# Mutating a minibinder against a RelE/ParE family toxin

The target is a type II toxin-antitoxin system RelE/ParE family toxin from Bacillota.

Target sequence: MYNILFYEDEEGNRPVESFINQLDVAALNNKNARVQLEQIIYCLNRLEDKGTRAGEKFTKRISGEIWELRPGNNRILFFGWNGNHFVLLHHFAKTTQKTPPREIVIARRRMDNWLARNGRSD

Starting binder: DIERLDLTGKSEAEIRAVFAEVRAEARARGLSTAPLRVRKEGEELPSTISFVASPSSGASSAPSLSELKALLELRRIARRAARRR

Predicted starting complex, target first:
């Protein structure tokens, strides 16, 4: 069982959590938002339970330490931290088959920032 | 170890503040607040949230999925109660 954390920048912004909260608010009267929210929570529960062994439908290694969670048409980039944690770094909507390099750059910058502030254990 | 938090009558903002305080205390003690589990006590808003403090080699004050799931469930319960009025 893994502990899933939301990346928070030095200003207190939580990009992935904020997106999920936006979907929850929209889900009151938007079926598409409700479906997206349900897909994201399902995949996060799988990640919490199985980690990256959840299968290629749900997780895929993208670049170095960066992994991709694949809930429906949404993508969430994350990395493993301190053995039993995953830190959710960046969300984007799938528009192409390959993850655009700009999304990986954002996630890597946030990962580097997280590690500078929180440290790393082997 | 399980800590139980009384959330009776608190607004969402107050509940988020309680979670932040718990994270800060756990970080100061070198502990993690995950996994955090929400327990239902009937059809009313939950009066308690249970979690397990775990030793962690890299304690962090970052918010967790368990906290978000608790907030989403409390929000759903409040929305249902409002519709029944």
């Amino acid at each position: 069982m893994y502990n899933i954390l939301f990346y928070e920048d030095e200003e207190g912004n939580r990009p992935v959590e904020s997106f999920i909260n936006q979907l929850d608010v929209a889900a009151l009267n938007n079926k598409n938002a409700r479906v997206q929210l349900e897909q994201i929570i399902y995949c996060l529960n799988r990640l919490e339970d199985k980690g990256t062994r959840a299968g290629e439908k749900f997780t895929k290694r993208i670049s170095g330490e960066i992994w991709e969670l694949r809930p429906g048409n949404n993508r969430i980039l994350f990395f493993g931290w301190n053995g039993n944690h995953f830190v959710l770094l960046h969300h984007f909507a799938k528009t192409t088959q390959k993850t655009p390099p700009r999304e990986i750059v954002i996630a890597r910058r946030r990962m580097d920032n997280w590690l500078a502030r929180n440290g790393r254990s082997d | 170890d399980i800590e139980r938090l009384d959330l009776t009558g608190k607004s969402e903002a107050e509940i988020r503040a309680v979670f932040a305080e718990v994270r800060a205390e756990a970080r100061a003690r070198g502990l993690s607040t995950a996994p955090l589990r929400v327990r239902k006590e009937g059809e009313e808003l939950p009066s308690t949230i249970s979690f397990v403090a775990s030793p962690s080699s890299g304690a962090s004050s970052a918010p967790s999925l368990s906290e978000l799931k608790a907030l989403l469930e409390l929000r759903r319960i409040a929305r249902r109660a409002a519709r029944r009025r």

Nobody has measured binding here; every structure and outcome is a computed prediction.

## Trial 1

Problem: We mutate binder Glu25 to Arg in the first helix and Pro46 to Glu in the third strand. Neither steadily touches the target. What happens to predicted affinity?

Solution: It rises, and this variant becomes the current lead. Neither new residue makes steady contact, but binder Arg79 gains a hydrogen bond to the backbone of target Asp24, suggesting an indirect effect.

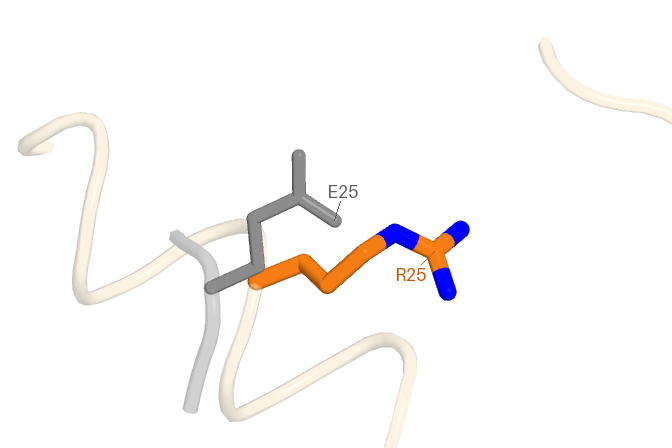
Glu25 to Arg, old side chain gray and new orange; target residues, otherwise blue, are too distant to draw. Here and below, any dashes link polar atoms that lie close in one sampled model; the discussion ignores those that don't recur across predictions.

## Trial 2

Problem: We change binder Glu46 to Pro, loop residue Ser57 to Gly and second-helix Ala70 to Leu, all without steady target contacts. Is this favourable for binding?

Solution: No, it is predicted to be unfavourable, so the current lead stays. The replacements also lack steady contacts, leaving the decline unexplained.

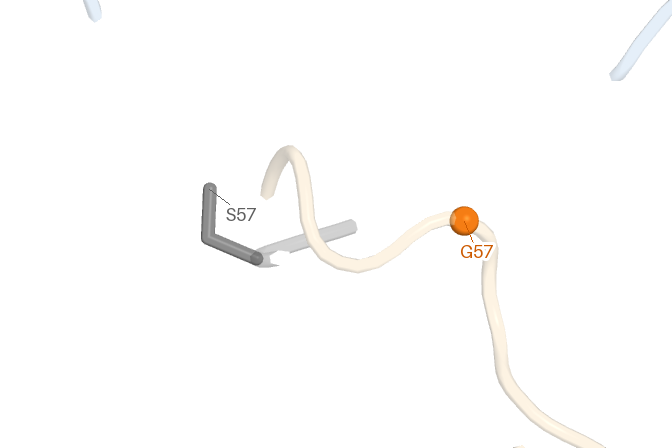
Ser57 to Gly, with the old binder laid onto the new pose and no target residue near enough to draw.

## Trial 3

Problem: We mutate binder Thr48 to Val and Pro63 to Ala. Strand residue Thr48 has no steady partner; loop residue Pro63 rests against target Arg14 and shares a backbone hydrogen bond with target Phe6. Does the variant bind more or less avidly?

Solution: About equally avidly, by prediction, and we keep the current lead. Ala63 preserves both contacts, plausibly because neither requires proline's ring. Binder Ala62 gains contact with target Leu5, while binder Ser60 leaves target Trp81 and binder Arg79 loses its added hydrogen bond.

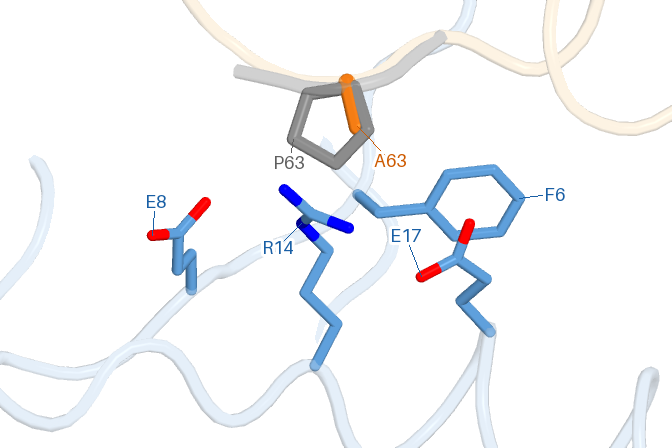
Pro63 to Ala, beside target Phe6, Glu8, Arg14 and Glu17.

## Trial 4

Problem: In the binder's second helix, we change Leu65 to Ile and Arg79 to Tyr. Leu65 touches target Ile4 and Leu44, bonding backbone to backbone with Ile4. Arg79 forms a salt bridge and hydrogen bond with target Asp24 and touches Leu28. Is this a better binder?

Solution: No, it is predicted to be far poorer and is discarded. The pose shifts. Ile65 adds contact with target Phe6 but loses the backbone bond, and Tyr79 holds nothing steadily. Isoleucine's branching near the backbone or the lost charge could be responsible.

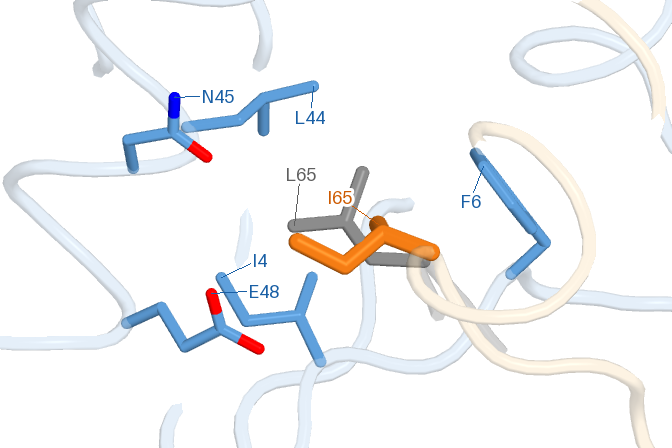
Leu65 to Ile, among target Ile4, Phe6 and Leu44.

## Trial 5

Problem: We mutate binder Leu65 to Gln and Leu68 to Phe. Leu65 lies against target Ile4 and Leu44, and Leu68, one turn along, against Phe6 and Ile20. Is this a poorer binder?

Solution: Yes, far poorer in the prediction, so the current lead stands. No reliable pose emerges. A polar amide and a bulky ring may each fit this hydrophobic patch badly.

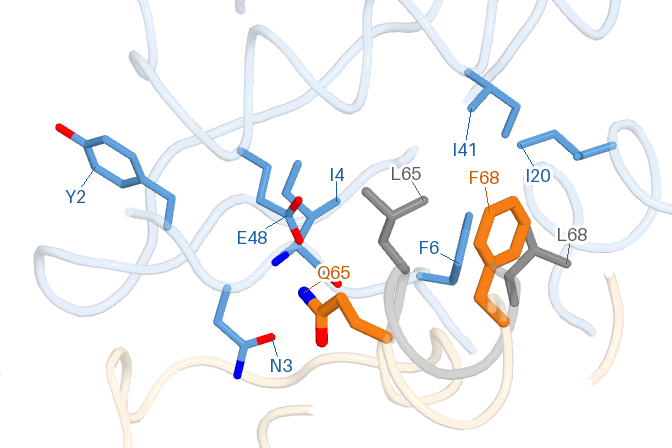
Leu65 to Gln and Leu68 to Phe, laid onto the earlier pose near target Ile4, Phe6 and Ile20.

## Trial 6

Problem: We change binder Glu21 to Gln in the first helix, with Leu65 to Ala and Ala70 to Leu. Only Leu65 has steady partners, target Ile4 and Leu44. What follows for target engagement?

Solution: Stronger engagement is predicted, and this becomes the current lead. Ala65 keeps the backbone bond and touches target Ile4 and Phe6, while binder Lys69 gains contact with target Ile41. A small side chain may seat the helix better, though no mutation is isolated.

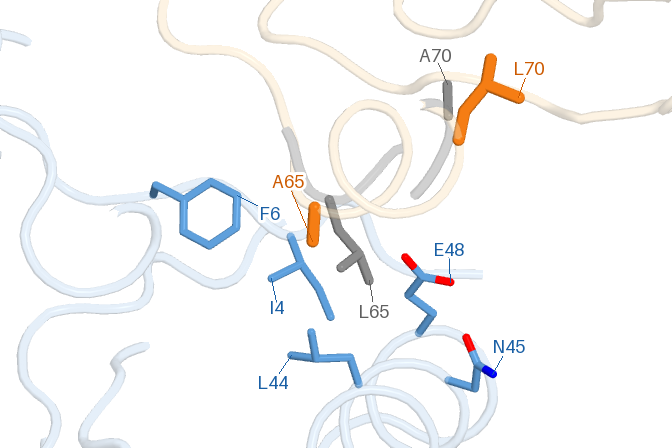
Leu65 to Ala and Ala70 to Leu, with target Ile4, Phe6 and Leu44.

## Trial 7

Problem: We mutate binder Arg16 to Trp, Ser64 to Thr and Leu68 to Tyr. First-helix Arg16 sits near the like-charged target Arg14, loop residue Ser64 grazes target Ile4 through Phe6, and Leu68 contacts target Phe6, Glu17 and Ile20. What does this do to affinity?

Solution: It sharply lowers predicted affinity, and we keep the current lead. In a shifted pose, Trp16 has no steady partner, Thr64 meets target Leu5, and Tyr68 hydrogen-bonds to target Asn21. Tyrosine's bulk may displace the helix, but losing Arg16 could also matter.

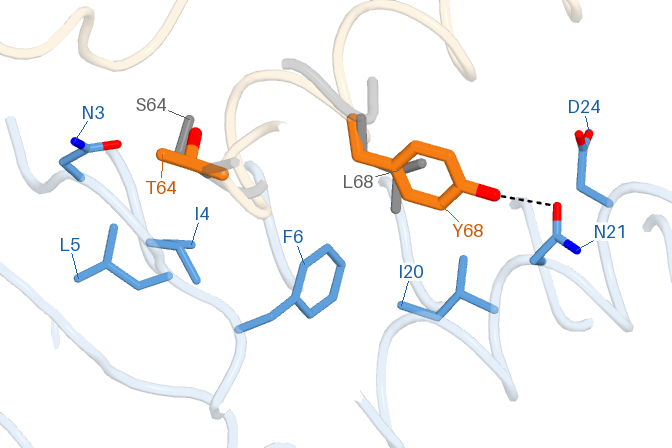
Leu68 to Tyr and Ser64 to Thr, near target Leu5, Phe6, Ile20 and Asn21.

## Trial 8

Problem: We change binder Phe51 to Ile, Ser60 to Lys and Ala65 to Phe. Loop residues Phe51 and Ser60 respectively brush target Asn3 and hydrogen-bond to target Glu8; Ala65 touches target Ile4 and Phe6. Is the change favourable?

Solution: No, the prediction is strongly unfavourable, and the variant is dropped. Ile51 and Lys60 lack steady contacts. Phe65 additionally reaches target Ile41, Leu44 and Asn45, but the pose moves, so the ring may act as a wedge.

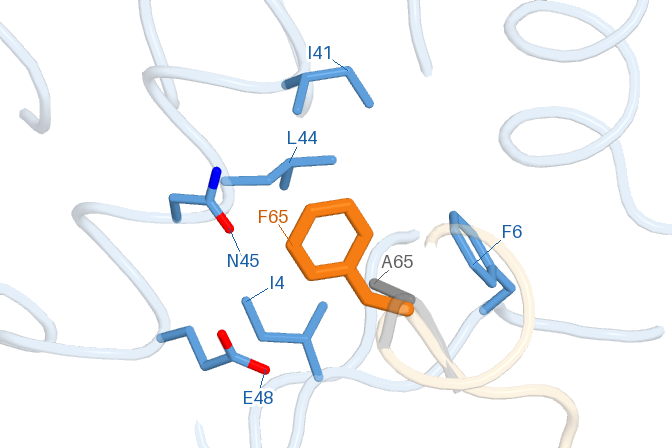
Ala65 to Phe, among target Ile4, Phe6, Ile41, Leu44 and Asn45.

## Trial 9

Problem: We mutate binder Arg16 to Lys and Pro63 to Ala. Arg16 lies near target Arg14, and Pro63 leans on it. Is binding more or less avid?

Solution: Much less avid, as modelled, so the current lead remains. Lys16 has no steady contact, and Ala63 only skims target Phe6 and Arg14. Ala63 appears tolerated in trial 3, which casts suspicion on Lys16, although the backgrounds differ.

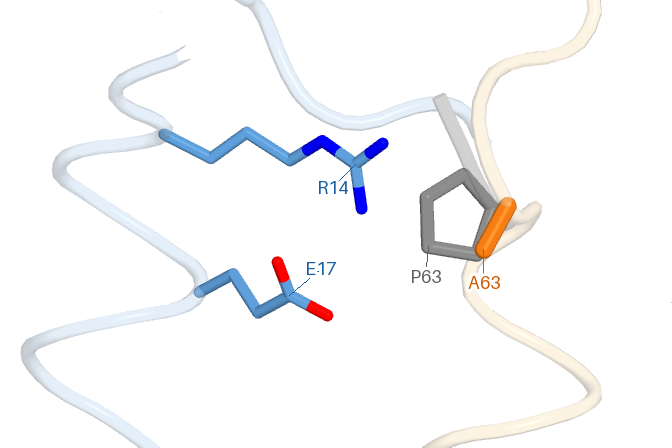
Pro63 to Ala, beside target Arg14 and Glu17.

## Trial 10

Problem: We change binder Arg16 to Phe, Ala59 to Asn and Leu68 to Ile. Arg16 neighbours target Arg14, loop residue Ala59 grazes target Asn118, and Leu68 contacts target Phe6, Glu17 and Ile20. Does this bind better than the current lead?

Solution: No, it is expected to bind far worse and is set aside. Its placement is too uncertain to read contacts. Losing the arginine or reshaping the leucine could each contribute.

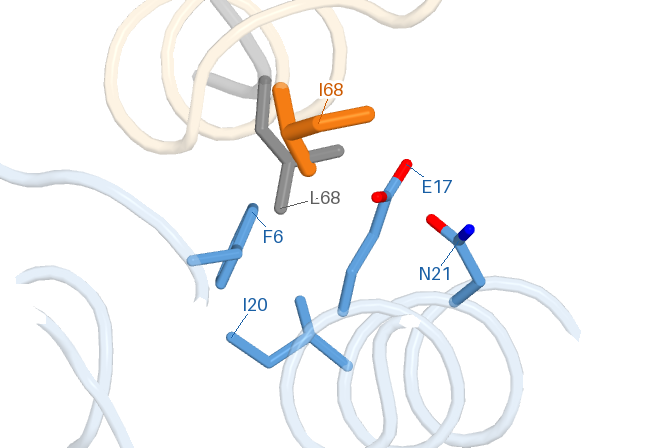
Leu68 to Ile, with target Phe6, Glu17, Ile20 and Asn21.

## Trial 11

Problem: In the binder's loops, we mutate Ser32 to Thr and Ser64 to Phe. Ser32 has no steady partner, while Ser64 lightly touches target Ile4 through Phe6. Is this a poorer binder?

Solution: Yes, a much poorer one by prediction, and it is not kept. Thr32 brushes target Asn3, and Phe64 presses against target Leu5. There may be little room for a ring so near the paired backbones.

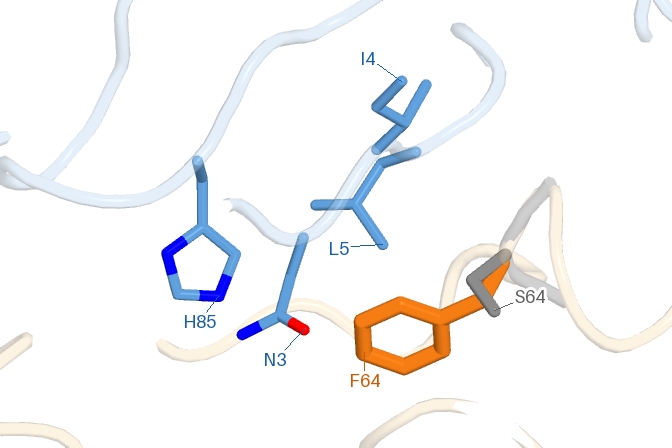
Ser64 to Phe, near target Asn3, Ile4, Leu5 and His85.

## Trial 12

Problem: We change binder Ser50 to Leu and Arg75 to Tyr. Strand residue Ser50 hydrogen-bonds to target Asn3; second-helix Arg75 hydrogen-bonds to target Asn21 and forms a salt bridge with Asp24. What do you predict for engagement?

Solution: Computed engagement is far weaker, and the current lead stays. There is no trustworthy pose, but leucine's side chain cannot hydrogen-bond and tyrosine lacks a positive charge, so lost polar pairing is a plausible cause.

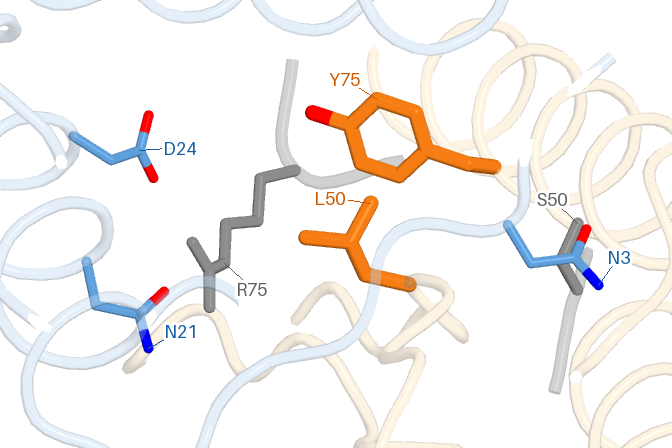
Arg75 to Tyr and Ser50 to Leu, laid onto the earlier pose beside target Asn3, Asn21 and Asp24.

## Trial 13

Problem: We mutate binder Ser64 to Arg and Leu72 to Val. Ser64 skims target Ile4 through Phe6, and second-helix Leu72 rests against target Asp24 and Ile41. What happens to affinity?

Solution: Predicted affinity falls steeply, so neither mutation is kept. Arg64 meets target Leu5, while Val72 retains target Asp24 but loses Ile41. Crowding at binder position 64, or valine's weaker preference for helices, may explain it.

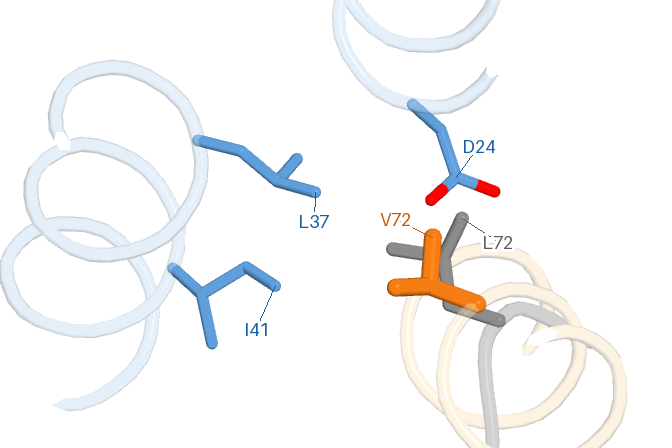
Leu72 to Val, with target Asp24, Leu37 and Ile41.

## Trial 14

Problem: We change binder Pro63 to Ile, Ala65 to Val and Leu68 to Glu. Together the old residues cover target Ile4, Phe6, Arg14, Glu17 and Ile20. Is this favourable?

Solution: No, it is modelled as highly unfavourable, with no dependable pose, and the current lead holds. Burying a negative charge near target Phe6 and Ile20 is a likely cost, though either other mutation may contribute.

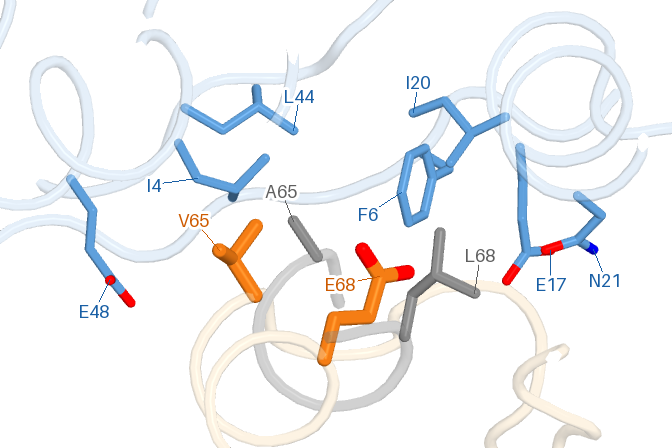
Ala65 to Val and Leu68 to Glu, near target Ile4, Phe6, Glu17 and Ile20.

## Trial 15

Problem: We mutate binder Ser47 to Gly in the third strand and Glu73 to Arg in the second helix. Neither steadily contacts the target. Does the variant bind more or less avidly?

Solution: More avidly, by prediction, making it the current lead. Neither replacement makes steady contact. However, binder Thr33 gains a hydrogen bond to target Asn3, and binder Pro35 settles against target Tyr2 and Asn3, while binder Leu72 loses target Ile41. The benefit may come indirectly through that loop.

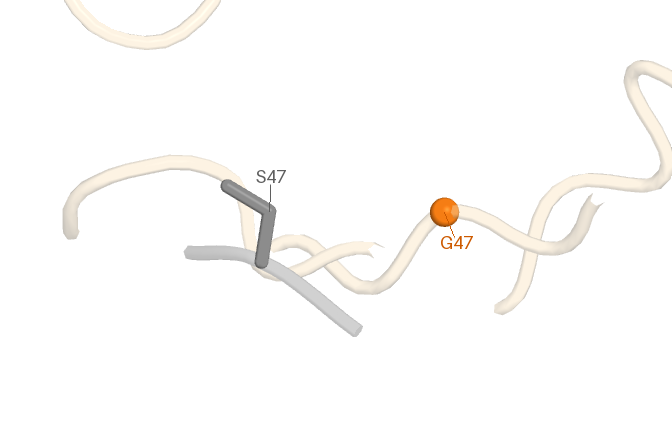
Ser47 to Gly, with the old binder laid onto the new pose and no target residue within drawing range.

## Trial 16

Problem: We change binder Gly58 to Val, Ala62 to Tyr and Arg75 to Gln. In the loop, Gly58's backbone bonds to target Asn82 and Ala62 touches target Trp114; Arg75 holds target Asn21 and Asp24. Is this a better binder?

Solution: No, it is predicted to be far poorer and is rejected. Val58 and Tyr62 reach target Asn118, but Gln75 only grazes target Asp24. The pose shifts, and binder Pro63 loses its backbone bond to target Phe6. The added contacts apparently cannot repay these losses.

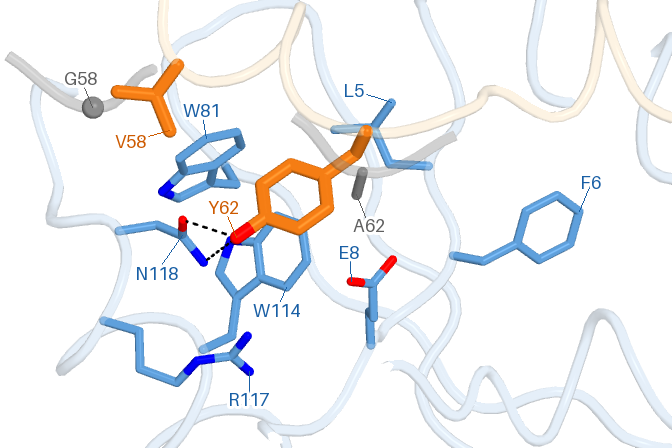
Ala62 to Tyr and Gly58 to Val, near target Glu8, Trp114 and Asn118.

## What this target wants

The best design comes from trial 15 and is predicted to bind far better than the start. It carries Glu21 to Gln, Glu25 to Arg, Pro46 to Glu, Ser47 to Gly, Leu65 to Ala, Ala70 to Leu and Glu73 to Arg.

Final binder: DIERLDLTGKSEAEIRAVFAQVRARARARGLSTAPLRVRKEGEELEGTISFVASPSSGASSAPSASELKLLLRLRRIARRAARRR

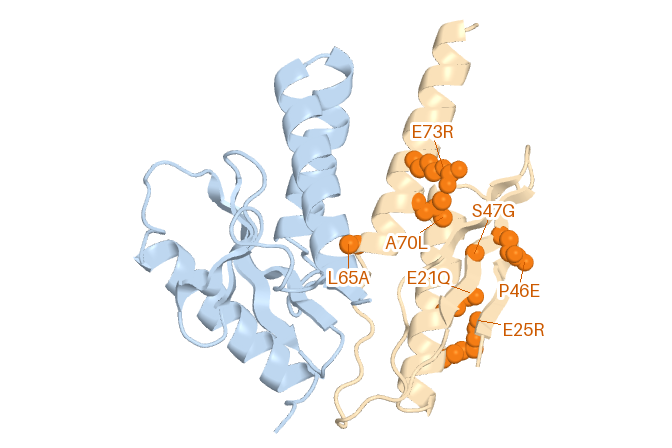
The final complex, target pale blue and binder pale orange, with mutated side chains as orange spheres.

The predictions favour backbone pairing of binder Pro63 and Ala65 with target Phe6 and Ile4, small side chains at binder positions 64 and 65, and Leu68 against target Phe6 and Ile20. Further along the helix they favour Leu72 and positive charges: binder Lys69 for target Glu48, and binder Arg75 and Arg79 for target Asp24. Binder Arg16 seems worth keeping, since it forms a salt bridge with target Glu17 in the final model. Small binder loop residues suit target Trp81, Asn82 and Trp114.

The predictions disfavour bulk in the binder loop from 58 to 64, replacing Leu68, and removing interface arginines, although these lessons all come from combined mutations. Extra contacts alone promise little, and most retained mutations lie outside the interface.